Substitutions in a minibinder against a Maricaulis nucleotidyltransferase

The starting design is a 68-residue minibinder that lays two helices and a C-terminal loop against a nucleotidyltransferase family protein from Maricaulis. All structures here are computed, and every gain, loss or lack of change is an estimate from calculation, not a measurement.

Target sequence, possibly one domain of the protein: MIEAVLADPLAVRALEGARRLDLPDHALMAGALYKAVWNALTGRPPGYGVSDYDLAYFDASDLSWEAEDRVIRRARPVFEDMPVPVEVCNQARVHLWFNEKYGTNRLPLRNTEDALRHFASLTHAVALRLDRDGKPDLLAPLGLDAVFSRTIRPVEGVSNPDGWNRKCDSQKQLWPELDFVRA

Starting binder: GVDVEKIKKELIDILEKNIKGELSEKEFIEKTIEIAKKYKKNKEIKEFVKEMFRKKKEIKGLGGDKYI

Here is the predicted structure of the unmutated complex.
């Protein structure tokens, strides 16, 4: 996995920019990692099908929208030269907007790794950061077996099955040899 | 120079065709990144390209799908 991610020059730039930002408990998560594995498995070039980079961080000291917006604004010049978005999101705020949008009662996440444990698929539950020495630090709390499989499954009881199915349809166009299981 | 408004209109047309199903996801990404590479020195075009990726995600309802 780490080798596949580092083969994507844009993933490397995102990881390096994230390290310079040094946001608390930050990690590049999900699509930037599992799509890199899919590309290696299917013989596609690094970066194929990666339309954004998700940069998570965790800061519970101020959960206001304004605090997150200030972080997003601070990040903007770091990723100015990226040809696709780097989306910056405070994992400490997820329950606030998720519960409102989907009518759920999820508890606050405890850290960035905890966010991975609450993803809609085992395939998505991966993240990577560079430590202070520039060494890769992989987060895979649910393991890597699902990521290296050619079958992408939702967990039982996803709150947004229509959204999951739309993601399946979109990704199937890019990786038609993968089996995306509908919710 | 660069006619930024013409290029923004081209990017909007690419997005609209993708939303209508006239361009695949692969075609959308390739055409949009090609414009970003061609105009890599133009900050306004680069930011608009990123906005098109975000708007596609929003219109297709792909935001928030990450979590259970």
């Amino acid at each position: 996995m780490i080798e596949a991610v580092l083969a994507d020059p844009l993933a490397v730039r995102a990881l390096e920019g994230a390290r310079r930002l040094d946001l608390p408990d930050h990690a590049l998560m999900a699509g930037a990692l599992y799509k890199a594995v899919w590309n290696a498995l299917t013989g596609r070039p690094p970066g194929y099908g990666v339309s954004d980079y998700d940069l998570a961080y965790f800061d519970a000291s101020d959960l206001s929208w304004e605090a997150e917006d200030r972080v997003i604004r601070r990040a903007r010049p770091v990723f100015e030269d990226m040809p696709v978005p780097v989306e910056v999101c405070n994992q400490a705020r997820v329950h606030l907007w998720f519960n409102e949008k989907y009518g759920t009662n999820r508890l606050p996440l405890r850290n960035t790794e905890d966010a991975l444990r609450h993803f809609a698929s085992l395939t998505h539950a991966v993240a990577l950061r560079l430590d202070r020495d520039g060494k890769p630090d992989l987060l895979a709390p649910l393991g890597l077996d699902a990521v290296f499989s050619r079958t992408i499954r939702p967990v039982e009881g996803v709150s947004n099955p229509d959204g999951w199915n739309r993601k399946c349809d979109s990704q199937k166009q890019l990786w038609p040899e993968l089996d995306f299981v509908r919710a | 120079g660069v006619d930024v408004e013409k290029i923004k209109k081209e990017l909007i047309d690419i997005l609209e065709k993708n939303i209508k199903g006239e361009l695949s996801e692969k075609e959308f990404i390739e055409k949009t990144i090609e414009i970003a590479k061609k105009y890599k020195k133009n900050k306004e075009i680069k930011e608009f390209v990123k906005e098109m990726f975000r708007k596609k995600k929003e219109i297709k309802g792909l935001g928030g799908d990450k979590y259970i």

Binder helix 2 runs past target Y48, S51, L174 and V84. Helix 3 covers target V84 and P85 and pairs its basic side chains with nearby acids, while the loop reaches target W97, F98 and F119. Each candidate is made from the best design so far, called the reference, and compared with it. Substitutions are always in the binder.

1. What follows from F53→V/K66→R, when F53 rests on target S51, V84 and P85, and K66 meets target M29, F119 and A120 and forms a salt bridge with D54? Predicted affinity falls sharply, and the binder can no longer be placed reliably. Valine may be too small to replace the aromatic ring, but this candidate cannot separate the effects of the two substitutions.

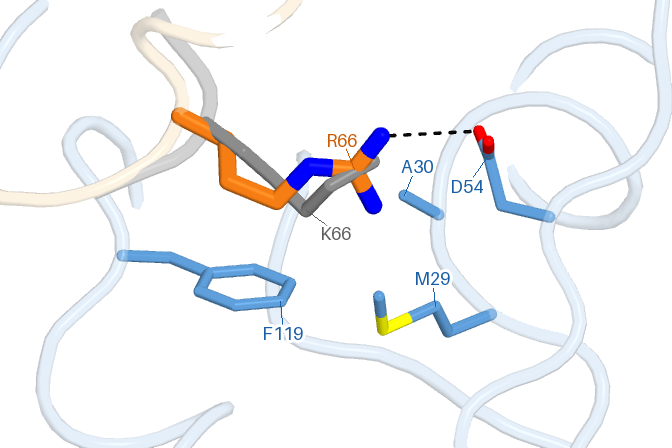
K66→R near target M29, A30, D54 and F119, with the old side chain in gray, the new one in orange and target residues in blue. Only one of the repeated predictions is pictured each time, with dashes for its possible hydrogen bonds; the discussion ignores those that don't recur across predictions.

2. Binder I29, in helix 2, lies against target G49, S51 and L174; how does I29→A fare? The calculation disfavors it and yields no dependable bound arrangement. A lone methyl group probably cannot fill the space that isoleucine occupies beside the target's leucine.

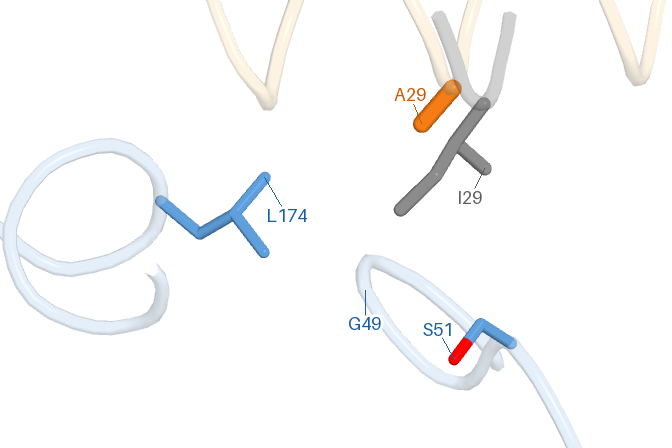
I29→A with target G49, S51 and L174.

3. In the binder's loop, G64 only grazes target W97, F98 and Y102, while D65 hydrogen-bonds to target N160 and touches G163. What does G64→R/D65→S do? Predicted affinity increases, and this candidate becomes the reference. R64 lies against target W97, and S65 hydrogen-bonds to target K167. Arginine often pairs well with aromatic rings, though either substitution could account for the gain.

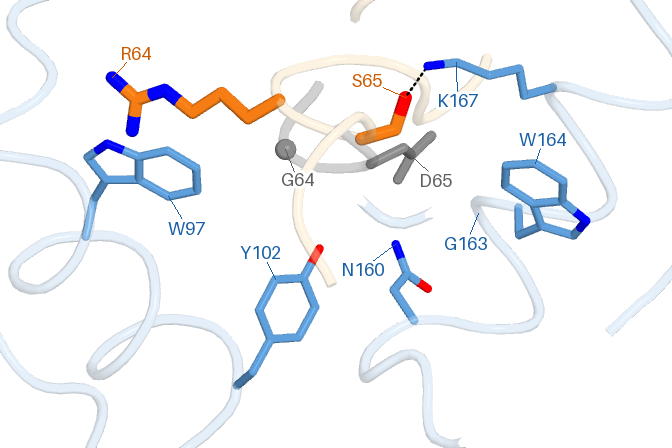
G64→R/D65→S with target W97, Y102, N160, G163, W164 and K167.

4. What happens when F53→Y adds a hydroxyl to the helix 3 ring that covers target S51, V84 and P85? By the model, the candidate is far less likely to bind, and its position on the target is uncertain. The largely nonpolar patch may offer the hydroxyl neither room nor a suitable hydrogen-bond partner.

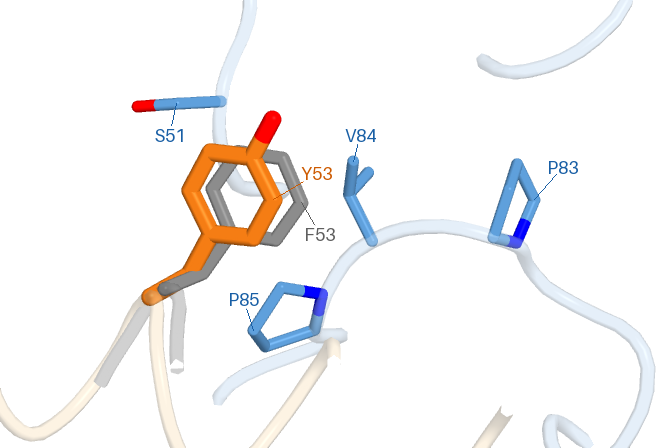
F53→Y with target S51, P83, V84 and P85.

5. And what of F53→A, which takes that ring away from target S51, V84 and P85? It is predicted to be strongly deleterious, again with no trustworthy placement. Taken with the tyrosine result, this suggests that the site needs both bulk and a nonpolar ring edge, a reading that also fits the valine in candidate 1.

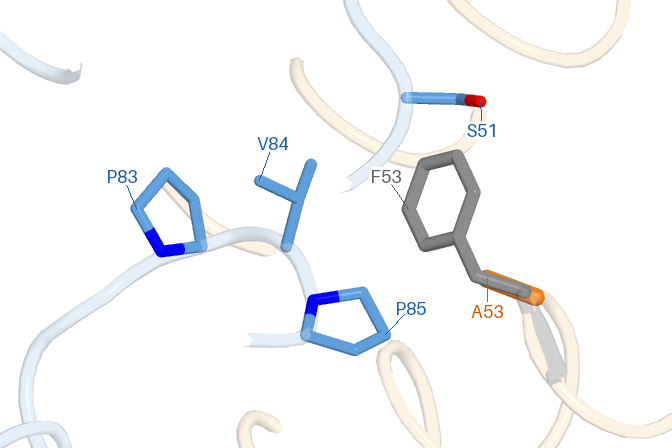
F53→A with target S51, P83, V84 and P85.

6. In the current reference, binder I29 touches target G49 and L174; what is the effect of I29→S? Predicted affinity decreases. The serine makes no consistent contact with the target. As with alanine, the likely cause is the loss of a hydrophobic side chain long enough to reach across the interface.

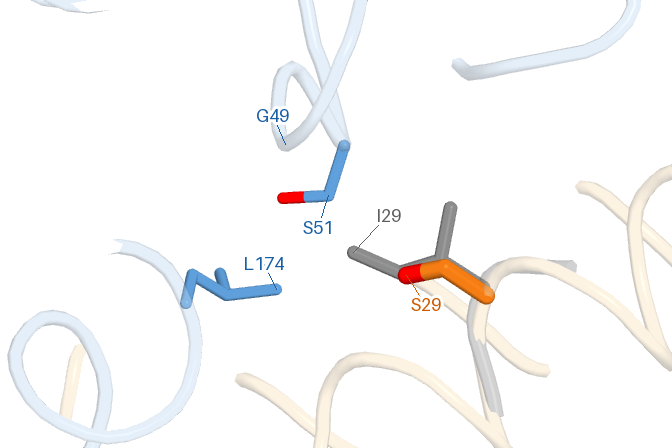
I29→S with target G49, S51 and L174.

7. Binder E25, in helix 2, hydrogen-bonds to target S170, bonds through its backbone to target Q173 and touches target L174. How does the calculation treat E25→H? It disfavors the candidate heavily, leaving the complex too uncertain for new contacts to be read. A shorter, stiffer and usually uncharged histidine may be unable to reproduce the glutamate's bond to the serine.

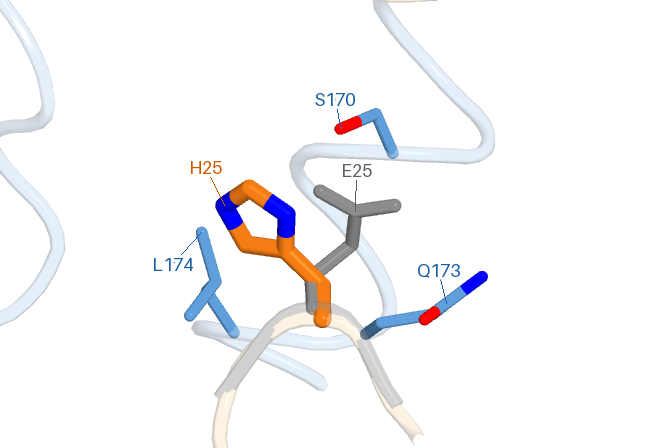
E25→H, laid onto the earlier design's pose, with target S170, Q173 and L174.

8. What does L62→P do in the loop, where the leucine leans on target R166 and K167? Predicted affinity falls. P62 touches target G163 and K167, but two hydrogen bonds disappear: one from the binder's K60 backbone to target R166, the other from binder S65 to target K167. Proline's restricted backbone plausibly pulls its neighbors out of position.

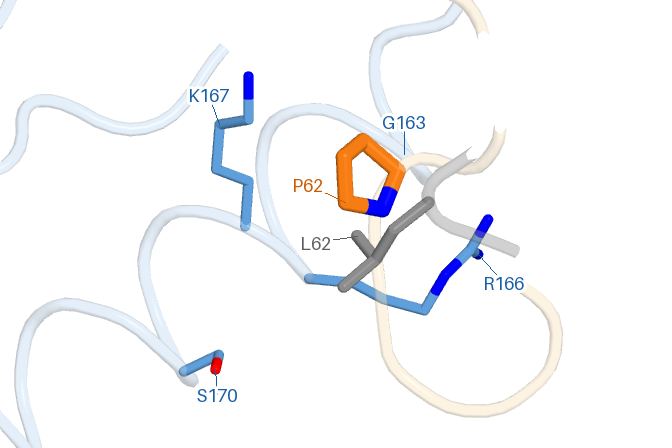
L62→P with target G163, R166, K167 and S170.

9. Binder K60 ends helix 3 and hydrogen-bonds through its backbone to target R166; how does K60→L compare? It is predicted to be beneficial and is carried forward. L60 makes the same backbone bond, so the contacts do not explain the gain. One possibility is that removing a positive charge near the target's arginine eases repulsion.

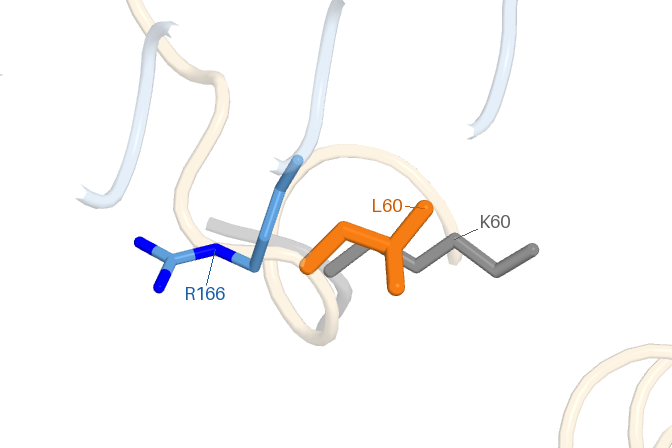
K60→L with target R166.

10. With binder I33 of helix 2 against target V84, and binder R64 against target W97, what comes of I33→R/R64→Q? The model makes this candidate less likely to bind. R33 gives up the V84 contact and hydrogen-bonds to the backbone of target V50, while Q64 still touches W97. Lost hydrophobic packing, a lost cation–aromatic interaction or both could be responsible.

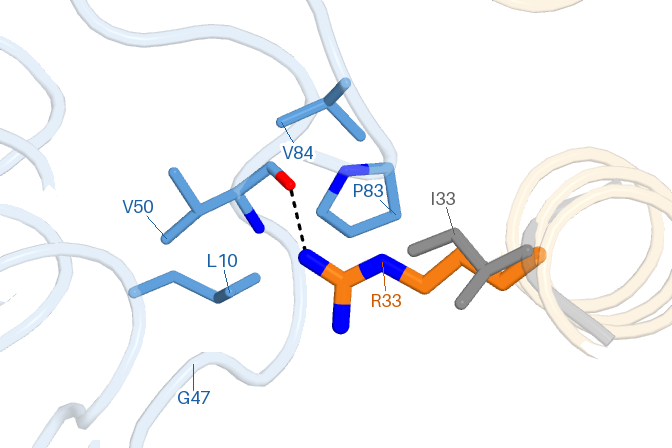
I33→R with target L10, G47, V50, P83 and V84.

11. Binder K26, in helix 2, sits against target Y48; what does the charge reversal K26→E bring? Predicted affinity rises, and E26 joins the reference. The glutamate touches the same tyrosine, so no new contact accounts for the result. A better charge balance, within the helix or with the target, is one possible reason.

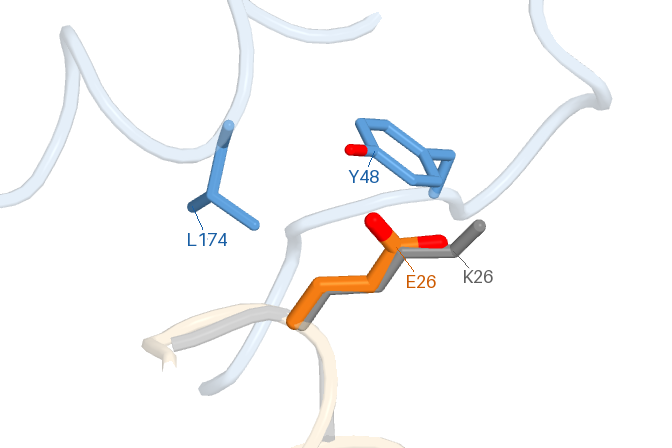
K26→E with target Y48 and L174.

12. Binder T32 and K37, in helix 2, have no lasting target contacts, whereas binder K66 touches target M29, A30 and F119, forms a salt bridge with D54 and bonds backbone to backbone with A120. How does T32→N/K37→Y/K66→H fare? The calculation favors it, and all three substitutions are kept. N32 stays out of contact, and Y37 now rests on target P83. H66 hydrogen-bonds to target D54 and retains the M29, F119 and A120 contacts, while binder Y67 gains a contact with target H118. The tyrosine–proline packing or the adjusted loop may help, but no substitution is tested alone.

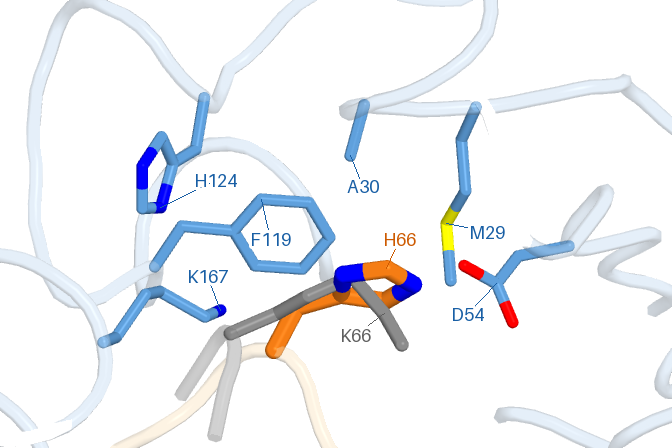
K66→H with target M29, A30, D54, F119, H124 and K167.

13. Binder I29 contacts target G49, S51 and L174, and binder L60 bonds through its backbone to target R166. In helix 3, binder K50 hydrogen-bonds to the backbone of target F79, E80 and M82 and lies along V84 and P85. What results from I29→V/K50→S/L60→F? Predicted affinity decreases steeply, and no reliable complex emerges. Shortening two packing side chains at once may be the cause, although the larger residue at position 60 could also contribute.

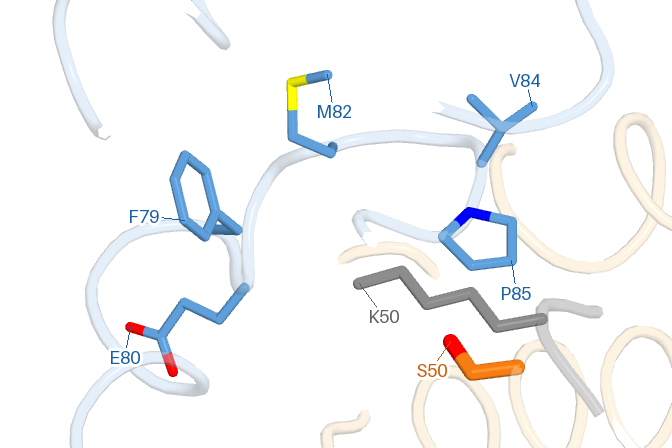
K50→S with target F79, E80, M82, V84 and P85.

14. What if K50→L alone replaces that lysine, with its bonds to the target backbone and its packing against target V84 and P85? The substitution is predicted to be roughly neutral, and the reference keeps K50. L50 preserves the packing without the hydrogen bonds, and binder K43 no longer rests against target E80. The lysine's nonpolar stem may matter more than its charged tip, or leucine's packing may offset the lost bonds.

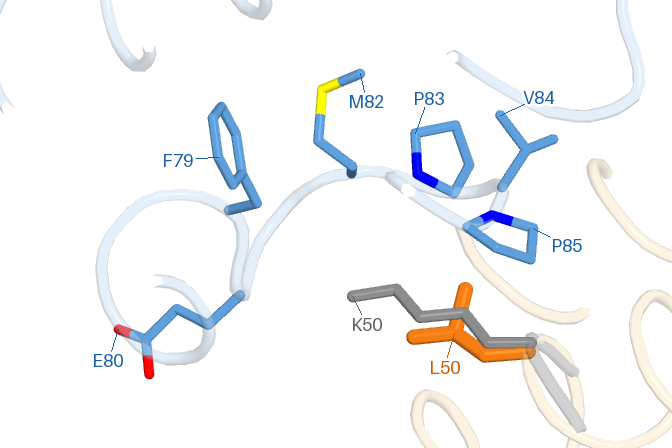
K50→L with target F79, E80, M82, P83, V84 and P85.

15. Binder H66 touches target M29 and F119, hydrogen-bonds to target D54 and shares a backbone bond with target A120; what does H66→P do? Predicted affinity is essentially unchanged, so H66 stays. P66 touches target A30 and F119 and makes neither hydrogen bond. Binder Y67 loses its contact with target H118, while the backbone of binder G61 gains a bond to target N160. The loop seems able to trade one set of contacts for another.

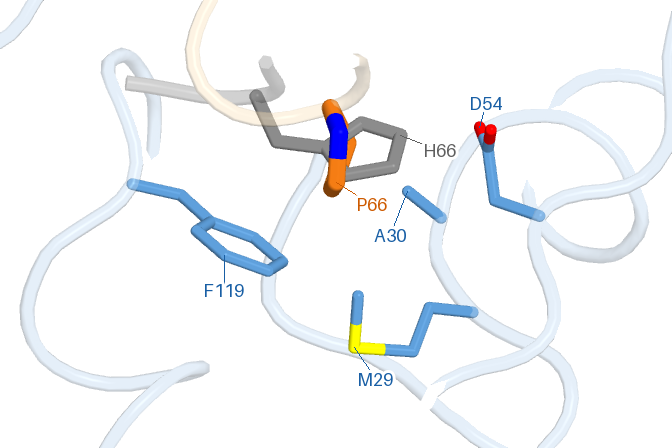
H66→P with target M29, A30, D54 and F119.

The best design overall is candidate 12, which carries K26→E/T32→N/K37→Y/K60→L/G64→R/D65→S/K66→H. Its predicted affinity is far higher than that of the starting design, and its interface is modelled with confidence.

Final binder: GVDVEKIKKELIDILEKNIKGELSEEEFIEKNIEIAYKYKKNKEIKEFVKEMFRKKKEILGLGRSHYI

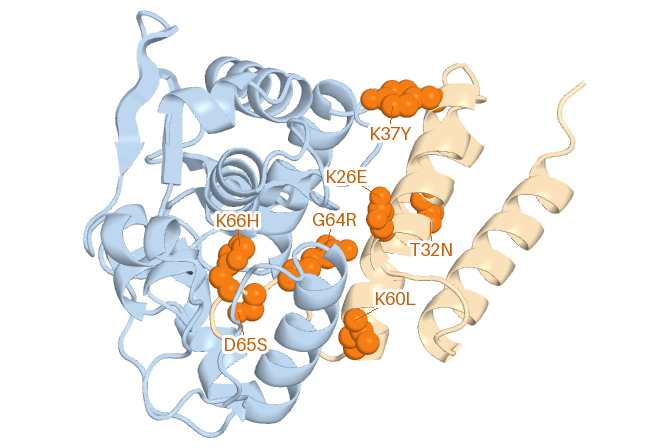
The final complex, with the target in pale blue, the binder in pale orange and the side chains that differ from the start as orange spheres.

Against this target, the predictions favor hydrophobic anchors on both helices: phenylalanine at binder position 53 over target V84 and P85, and isoleucine at binder position 29 beside target L174. They also favor glutamate at binder position 25, bonded to target S170. Binder position 50 accepts lysine or leucine, both of which pack along target V84 and P85. The modelled interface also includes salt bridges from binder K43, K46, R54 and K57 to target E80, D81, E87 and D52, respectively, and binder Y67 among the target's aromatic residues, though none of these positions is varied.

Around those anchors, the calculation prefers glutamate at binder position 26 and leucine at 60 to the original lysines. Binder N32, Y37, R64, S65 and H66 are favored only as parts of combinations, and of these only Y37 and H66 hold steady contacts in the final complex. Position 66 takes proline about as well as histidine. In the binder, the predictions argue against shrinking or hydroxylating F53, putting alanine or serine at 29, histidine at 25 or proline at 62, and against the combinations I33→R/R64→Q and I29→V/K50→S/L60→F.